# A nanobody on an OB-fold surface: reading an interface mutation by mutation

A single tryptophan, held out on a loop, is the most distinctive feature of this site. Around it lie prolines, a glycine and the nonpolar faces of several strands, so a binder here meets a mostly greasy surface with a few polar openings. The target is a Zn-ribbon domain-containing OB-fold protein from Rhodoligotrophos, and the binder is a nanobody. Structures and outcomes alike are computed, not measured: a model judges whether each mutation raises, lowers or preserves binding.

Target sequence: MNVQTAEETAIQSLAGDAIARGSDGRPVLIGGECGHCGGQMFPRAPVCPACMSEDMRPLELPREGIVYAFTTAHVGPAHWHKPFMVGYVDLPNGVRVFSHLRGEGLRIGDTVQLASGELGRDADGMPIMSFVFQPVERA

Starting nanobody: EVQLQASGGGLVQAGGSLRLSCAASRSLDDFLLTGWYRQAPGKQRELVASILVDGIALYPDSVKGRFAISRDNAENTVYLQMNSLKPEDTAVYYCNTLDFRFREFWGQGTQVTVSS

In silico complex, binder last:
């Protein structure tokens, strides 16, 4: 019997159906794949941006990628911690994900992996959890 | 539930300029990110510029220094100023938004054609 944690509930509330549990119990991003042209994307669009097909299927995405570009933002929702890093991560399947980024000394071209992170605290003091990308640990 | 209206495309000679507009049906402060993408025939849609809710812009190298993205919160409109246009900038240009719940919304495209 699985008991859903407050962290898992908060992540589902913020990211909706864009995040799920993978087969190993860790979070995974759910993007889209067009059934007509095979285009892959995140988030999943209701209509394929490339060919306009409505046959859009959910797709589990790779958990590691390469930082393409990032910046530090100083403005955002009132309850989010500030400043925060955001940017683009290129996944091995060619999907580019816009995401929060974490890690001291982060550089363009670094390898990063999907994790959960606290974006802020709501009015009741509960964590606002979402997906982030952060540096992989060196072996 | 978000409507985006892209406009400002047209025919321009190489070296010329155009300003694209993307008018949103809601306050721009409702979105984490607003971006411009383009798609030339036979190519995949590619990022051209994006702007965060705080006004910080991100550009790929192919347009850096030539294009500028900006926001007008009073008009709920994001602009793409395109300068020093080249024939390879010819494409349909689309705007999109990403809200704070990671939902993405797309506008209709506007054609930009740069003649030699």
């Amino acid at each position: 019997m699985n008991v859903q944690t407050a962290e898992e509930t908060a992540i589902q509330s913020l990211a909706g159906d864009a995040i799920a549990r993978g087969s190993d119990g860790r979070p995974v991003l759910i993007g889209g794949e067009c059934g007509h042209c095979g285009g892959q994307m995140f988030p999943r669009a209701p209509v394929c941006p490339a060919c306009m097909s409505e046959d859009m299927r959910p797709l589990e995405l790779p958990r590691e990628g390469i930082v393409y570009a990032f910046t530090t933002a100083h403005v955002g929702p009132a309850h989010w911690h500030k400043p925060f890093m955001v940017g683009y991560v290129d996944l091995p399947n060619g999907v580019r994900v816009f995401s929060h980024l974490r890690g001291e000394g982060l550089r363009i071209g670094d390898t990063v992996q999907l994790a959960s992170g606290e974006l802020g605290r709501d009015a009741d003091g509960m964590p606002i959890m979402s997906f982030v990308f952060q540096p992989v640990e060196r072996a | 539930e978000v409507q985006l209206q892209a406009s400002g495309g047209g025919l321009v000679q190489a070296g010329g300029s155009l300003r694209l507009s993307c008018a949103a049906s809601r306050s721009l402060d409702d979105f984490l990110l607003t971006g411009w993408y383009r798609q030339a025939p036979g190519k995949q849609r590619e990022l051209v510029a994006s702007i965060l809710v705080d006004g910080i812009a991100l550009y790929p190298d192919s347009v850096k220094g030539r294009f500028a993205i900006s926001r007008d919160n009073a008009e709920n409109t994001v602009y793409l100023q395109m300068n020093s246009l080249k024939p390879e900038d010819t494409a349909v240009y689309y705007c999109n938004t990403l809200d704070f719940r990671f939902r993405e919304f797309w506008g209709q495209g506007t054609q930009v054609t740069v003649s030699s």

Numbering runs sequentially along each chain, so the nanobody's numbers follow no antibody scheme.

The tryptophan is the target's Trp80. In the starting model, the binder's Phe100 (CDR3) covers it along with Pro77. Binder Leu32, Leu33, Leu52 and Leu98 gather on the target's Phe98. Two polar contacts stand out in CDR2: Ser50 hydrogen-bonds to the target's Tyr88, and the Asp54 side chain hydrogen-bonds to the backbone of His74. Phe102 (CDR3) rests on Phe131.

Each step applies its mutations to the baseline, meaning the best design so far.

## Step 1: V53M/L58M

Q: Does the V53M/L58M variant, changed at two CDR2 positions, enhance binding of the binder to the target?

A: Yes, it is predicted to enhance binding, and it becomes the baseline. Val53 touches the target's Val75; Met53 keeps that contact and adds Gly76. Leu58 sits on Tyr88; Met58 stays there and also meets Phe98. Binder Leu32 gains Trp80. Methionine's longer nonpolar side chain probably helps cover more of the surface, though the two mutations are not separated.

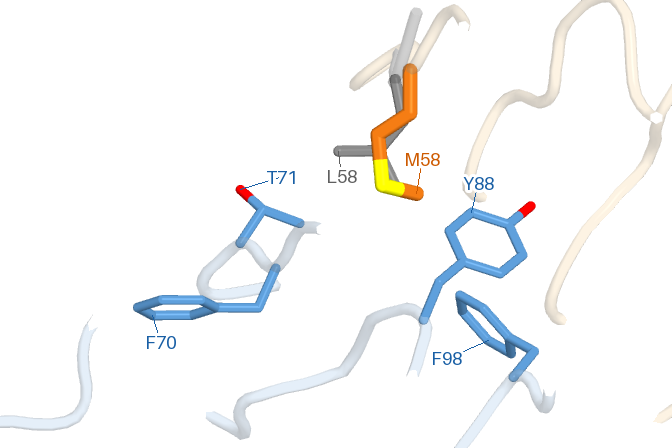
L58M in close-up, with the old side chain gray, the new one orange and target residues including Tyr88 and Phe98 blue. Each close-up shows one of several predicted models, with close polar atoms joined by dashes; a bond that most other predictions lack is treated as absent in the text.

## Step 2: S50A/F102L

Q: Does S50A/F102L give this binder better affinity for the target than the baseline has?

A: No, much poorer affinity is predicted, and the baseline stays. Ser50 hydrogen-bonds to the target's Tyr88; Ala50 still touches that ring but cannot make the bond with its side chain. Leu102 remains on Phe131, as Phe102 was, but without an aromatic ring. Nearby, Met53 loses Val75 and Asp54 loses its bond to the His74 backbone. New contacts from Pro60 to Tyr68 and from Arg101 to the Ser13 backbone do not make up for this. The lost polar bond is a likely contributor, but the pair cannot be untangled.

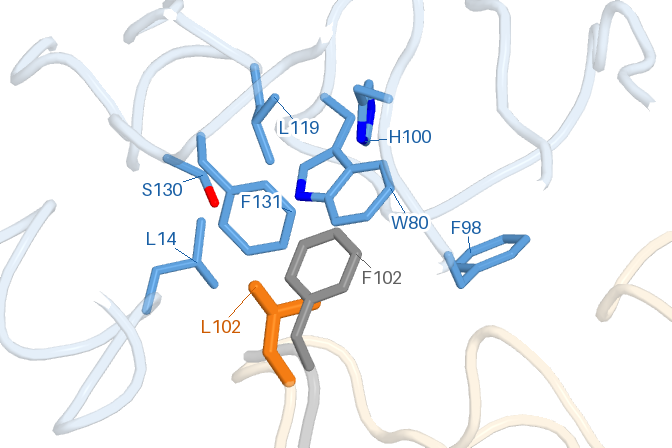
F102L in close-up, with target residues including Phe98, His100 and Phe131.

## Step 3: L52K

Q: Assess whether the L52K variant is likely to gain or lose affinity for the target.

A: It is likely to lose a great deal of affinity, so the baseline is unchanged. Leu52, in CDR2, lies against the target's Val86 and Phe98. With Lys52 the model no longer settles on a dependable bound arrangement, so its new contacts cannot be read. The probable reason is charge: lysine brings a positive group to a nonpolar patch.

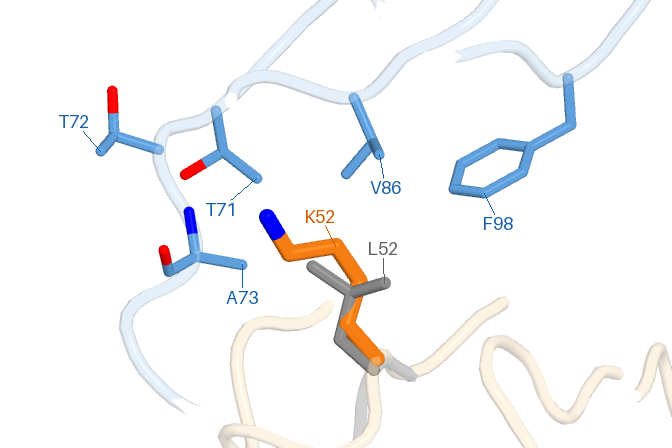
L52K laid onto the earlier design's pose, near the target's Thr71, Ala73, Val86 and Phe98.

## Step 4: L32P/S50G/R101I/F102H

Q: If L32P/S50G/R101I/F102H were adopted, would it be worth keeping for binding purposes?

A: No, binding is predicted to decline sharply with it, and the baseline stands. Before the change, Leu32 (CDR1) covers Trp80 and Phe98, Ser50 bonds to Tyr88, Arg101 only grazes Leu14 and Ala15, and Phe102 rests on Phe131. Afterward, no trustworthy placement emerges for any of the four. Glycine has no side chain to replace serine's hydrogen bond, which may be part of the loss; the shares of the other mutations are unknown.

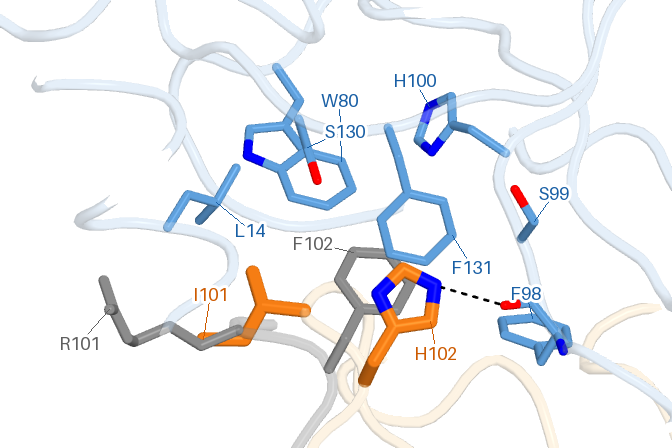
F102H and R101I in close-up, with target residues including Leu14, Trp80 and Phe131.

## Step 5: L52I/I56T/R101D/E104G

Q: How would L52I/I56T/R101D/E104G change the binder's engagement with the target?

A: It is predicted to leave engagement about unchanged, so the baseline is kept. Ile52 holds Val86 and Phe98 as Leu52 did, and adds Ala73. Thr56 stays on Thr71, where Ile56 was. Asp101 rests on Leu14, which Arg101 only grazed. Gly104 has little left of Glu104's contact with Pro43, and Leu32 lets go of Trp80. Small gains and losses may cancel, but four mutations together hide any individual effect.

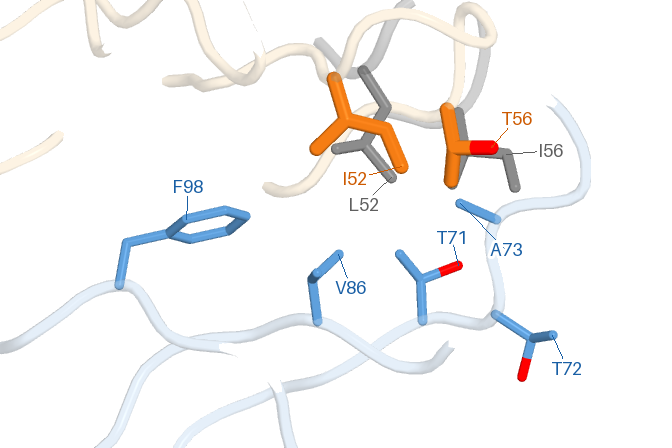
L52I and I56T in close-up, with target residues including Thr71, Ala73, Val86 and Phe98.

## Step 6: L33E/L98Y/R101H/F102N

Q: Does the L33E/L98Y/R101H/F102N variant enhance binding of the binder to the target?

A: No, it is predicted to reduce binding severely, and the baseline holds. Leu33 (CDR1) and Leu98 (CDR3) both sit on the target's Phe98, while Phe102 covers Phe131 and Arg101 makes only slight contact. None of the replacements is placed reliably. A charged Glu33 beside Phe98 and a polar Asn102 beside Phe131 are both poor chemical matches, though the blame cannot be divided.

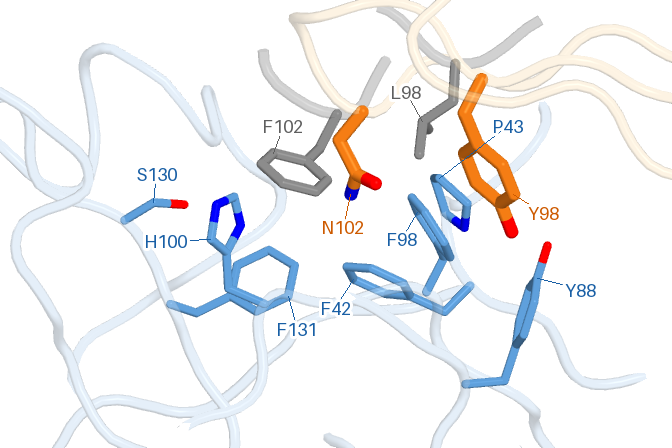
F102N and L98Y in close-up, with target residues including Pro43, Phe98 and Phe131.

## Step 7: M53H

Q: Does M53H give this binder better affinity for the target than the baseline has?

A: No, poorer affinity is predicted, and the baseline remains. Met53 lies on the target's Val75 and Gly76; His53 keeps only a light touch on Val75. Leu33 picks up Tyr88, but Leu32 loses Trp80. Histidine is more polar than methionine, which probably suits this nonpolar spot less well.

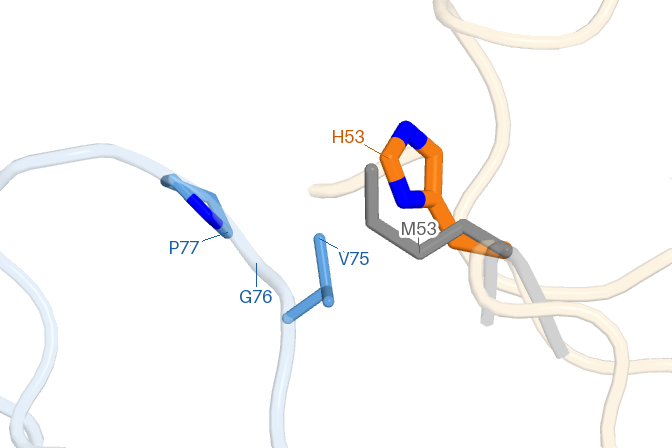
M53H in close-up, with the target's Val75, Gly76 and Pro77.

## Step 8: R101G

Q: Assess whether the R101G variant is likely to gain or lose affinity for the target.

A: Likely neither; affinity probably holds, and the baseline is retained. Arg101, in CDR3, brushes the target's Leu14 and Ala15, and Gly101 does the same. The arginine side chain seems to contribute little in this baseline, so removing it costs little.

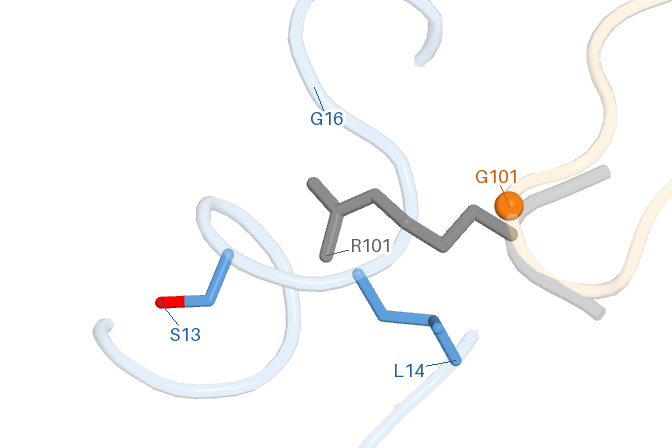
R101G in close-up, with the target's Ser13, Leu14 and Gly16.

## Step 9: F100W

Q: If F100W were adopted, would it be worth keeping for binding purposes?

A: No, binding is predicted to decline with it, and the baseline stays. Phe100 covers the target's Pro77 and Trp80. Trp100 keeps both and even adds Leu14, so the contacts do not explain the loss. Trp is bulkier than Phe, and fitting it in may carry a cost that a contact list cannot show.

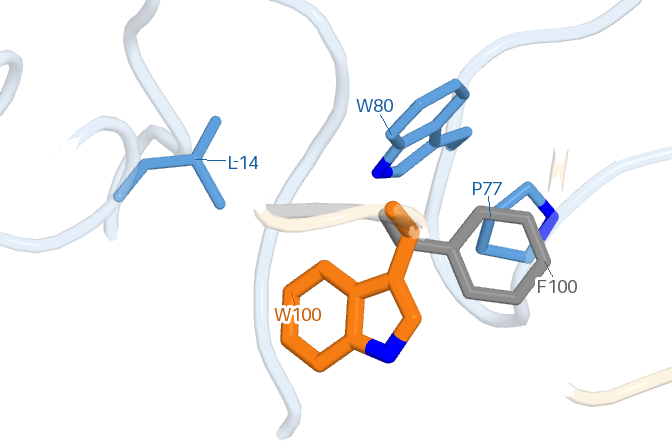
F100W in close-up, with the target's Leu14, Pro77 and Trp80.

## Step 10: D54I/F102N

Q: How would D54I/F102N change the binder's engagement with the target?

A: It is predicted to weaken engagement greatly, leaving the baseline as it was. The Asp54 side chain bonds to the His74 backbone and touches Val75, while Phe102 rests on Phe131. Neither Ile54 nor Asn102 can be placed with confidence. Isoleucine's side chain cannot hydrogen-bond, a probable factor, but Asn102 changes at the same time.

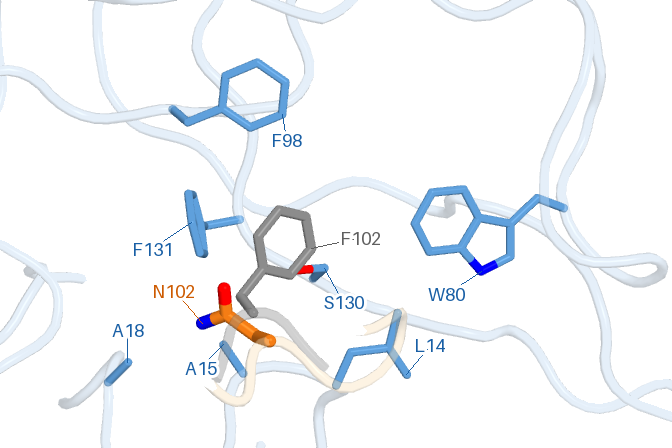
F102N laid onto the earlier design's pose, near target residues including Leu14, Trp80 and Phe131.

## Step 11: L52I

Q: Does the L52I variant enhance binding of the binder to the target?

A: Yes, it is predicted to enhance binding, and it becomes the baseline. Leu52 touches the target's Val86 and Phe98; Ile52 touches Ala73 instead. Around it, Leu33 gains Tyr88, Met58 gains Thr71, and the Arg101 side chain bonds to the Ser13 backbone. Isoleucine matches leucine in size and polarity but differs in shape, so the benefit may come through these neighbors.

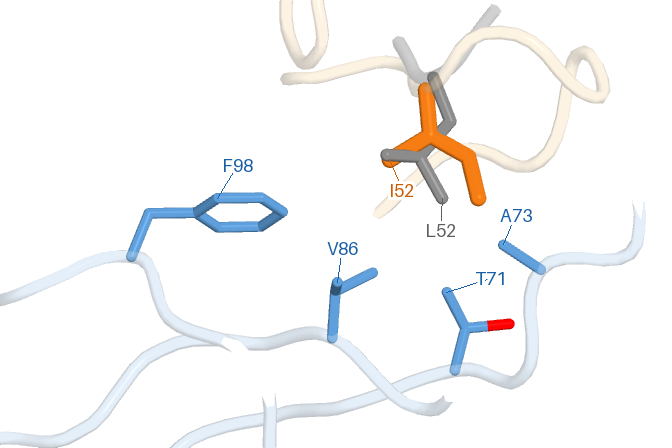
L52I in close-up, with the target's Thr71, Ala73, Val86 and Phe98.

## Step 12: I56V/R101D

Q: Does I56V/R101D give this binder better affinity for the target than the baseline has?

A: No, poorer affinity is predicted, and the baseline stays. Val56 keeps Ile56's contact with the target's Thr71. Arg101 gives up its side-chain bond to the Ser13 backbone and its contact with Leu14; Asp101 has a backbone-to-backbone hydrogen bond with Ala15 instead. Phe102 gains His100, but Leu33 loses Tyr88 and Met53 loses Gly76. The lost arginine bond may matter now, whereas it was absent from the baseline that tolerated R101G. Still, the two mutations arrive together.

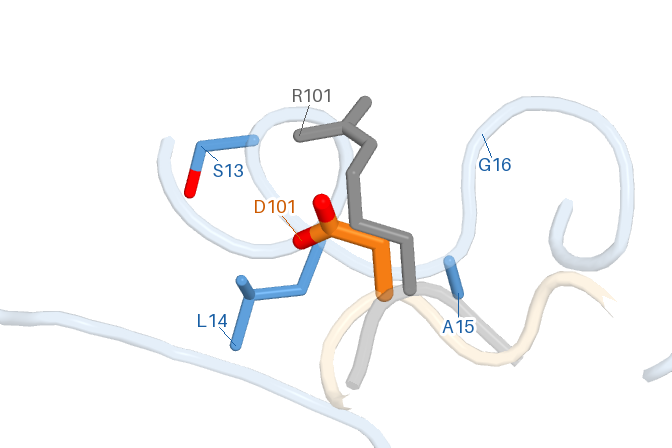
R101D in close-up, with the target's Ser13, Leu14, Ala15 and Gly16.

## Step 13: L98S/F100Y

Q: Assess whether the L98S/F100Y variant is likely to gain or lose affinity for the target.

A: It is likely to lose much affinity, and the baseline is unchanged. Leu98 covers the target's Pro43 and Phe98; Ser98 has no lasting contact. Tyr100 keeps Phe100's place on Pro77 and Trp80. Ile52 also loses Ala73, and Met58 loses Thr71 and Phe98. Serine is probably too small and polar to fill leucine's role, though F100Y is not cleared of blame.

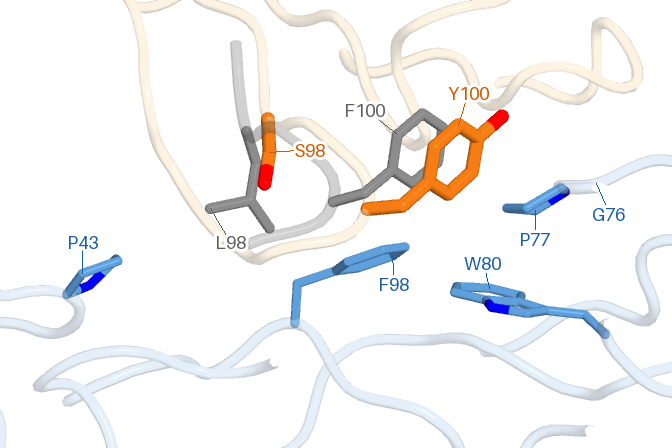
F100Y and L98S in close-up, with target residues including Pro43, Pro77, Trp80 and Phe98.

## Step 14: D54I/F102V

Q: If D54I/F102V were adopted, would it be worth keeping for binding purposes?

A: No, binding is predicted to decline sharply with it, and the baseline stands. In this baseline the Asp54 side chain bonds to the backbone of both His74 and Val75 and also touches Ala73, while Phe102 covers Phe131. Neither Ile54 nor Val102 gets a believable position. Loss of aspartate's hydrogen bonds is again a likely factor, and loss of the Phe102 ring may be another.

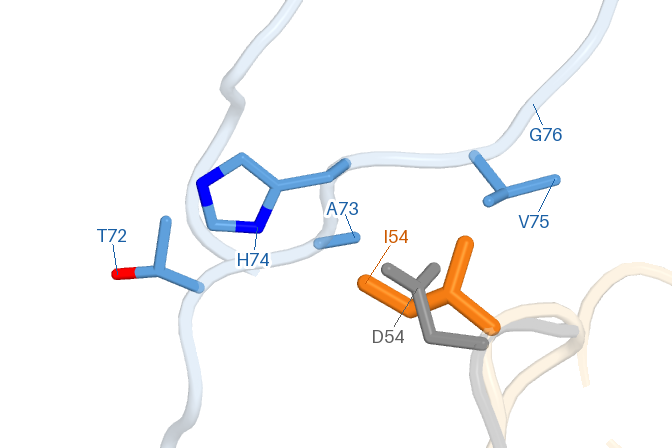
D54I laid onto the earlier design's pose, near the target's Ala73, His74 and Val75.

## Step 15: M53V/I56V/D99T/E104A

Q: How would M53V/I56V/D99T/E104A change the binder's engagement with the target?

A: It is predicted to strengthen engagement, and it becomes the baseline. Val53, the starting residue restored, keeps Val75 but gives up Gly76. Val56 stays on Thr71, and position 99 has no lasting target contact before or after. Ala104 remains on Pro43, as Glu104 was. Elsewhere, Phe100 gains Gly76, Phe102 gains His100 and Trp106 gains Pro49. Removing a charge beside Pro43 may help, but the four mutations share the credit.

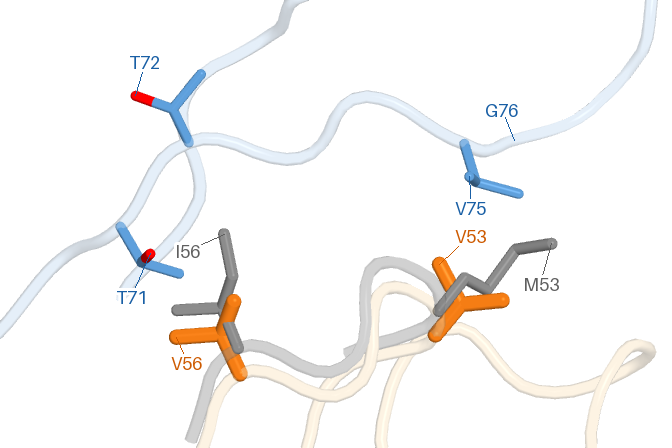
M53V and I56V in close-up, with the target's Thr71, Thr72, Val75 and Gly76.

## Step 16: I52T

Q: Does the I52T variant enhance binding of the binder to the target?

A: No, binding is predicted to be about unaltered, and the baseline is kept. Ile52 rests on the target's Thr71 and Ala73; Thr52 only lightly touches Thr71 and Phe98, and Met58 loses Thr71. These thinner contacts would suggest a loss, so they do not explain the even result.

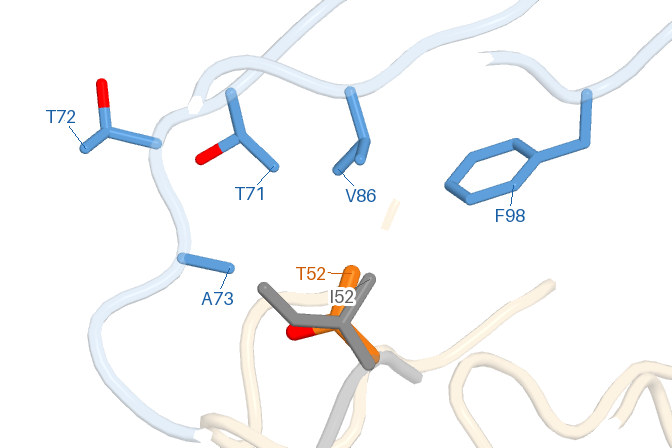
I52T in close-up, with target residues including Thr71, Ala73, Val86 and Phe98.

## The best design

The best design is the one from step 15. It differs from the start by L52I, I56V, L58M, D99T and E104A, and is predicted to bind far better.

Final nanobody: EVQLQASGGGLVQAGGSLRLSCAASRSLDDFLLTGWYRQAPGKQRELVASIIVDGVAMYPDSVKGRFAISRDNAENTVYLQMNSLKPEDTAVYYCNTLTFRFRAFWGQGTQVTVSS

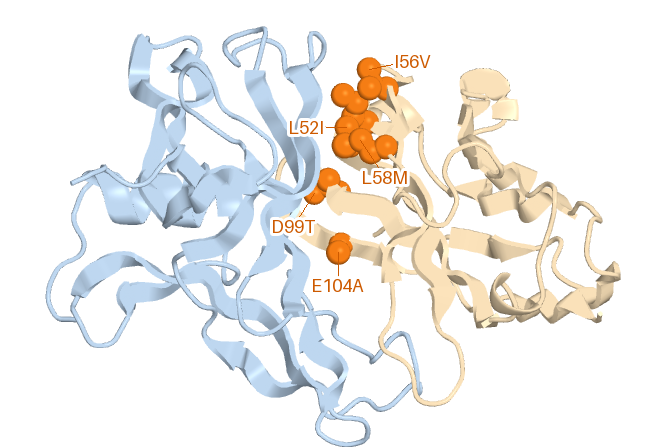
The whole final complex, with the target pale blue, the binder pale orange and the side chains that differ from the start as orange spheres.

## What this target wants from a binder

The predictions favor a nonpolar CDR surface anchored by a few well-placed polar groups. Leu33 and Leu98 suit the target's Phe98, and each replacement there came within a heavily losing combination. Position 52 wants a compact, uncharged side chain: isoleucine beats leucine, threonine roughly equals isoleucine, and lysine is strongly disfavored. Position 53 suits valine or methionine better than histidine, and methionine at 58 looks helpful.

Phe100 is the preferred partner for Trp80; tryptophan does worse alone, and tyrosine is untested alone. Keeping Phe102 on Phe131 is prudent, since every combination that replaces it loses badly, though none isolates it. The same caution covers Ser50, which bonds to Tyr88, and Asp54, which bonds to the loop backbone at His74 and Val75.

Positions 56 and 104 look more forgiving, and alanine at 104 sits within an improving set. Position 101 tolerates glycine in one baseline, but its arginine may matter more once it bonds to Ser13. Above all, the predictions advise against placing charge on the nonpolar patch or trading away the polar anchors.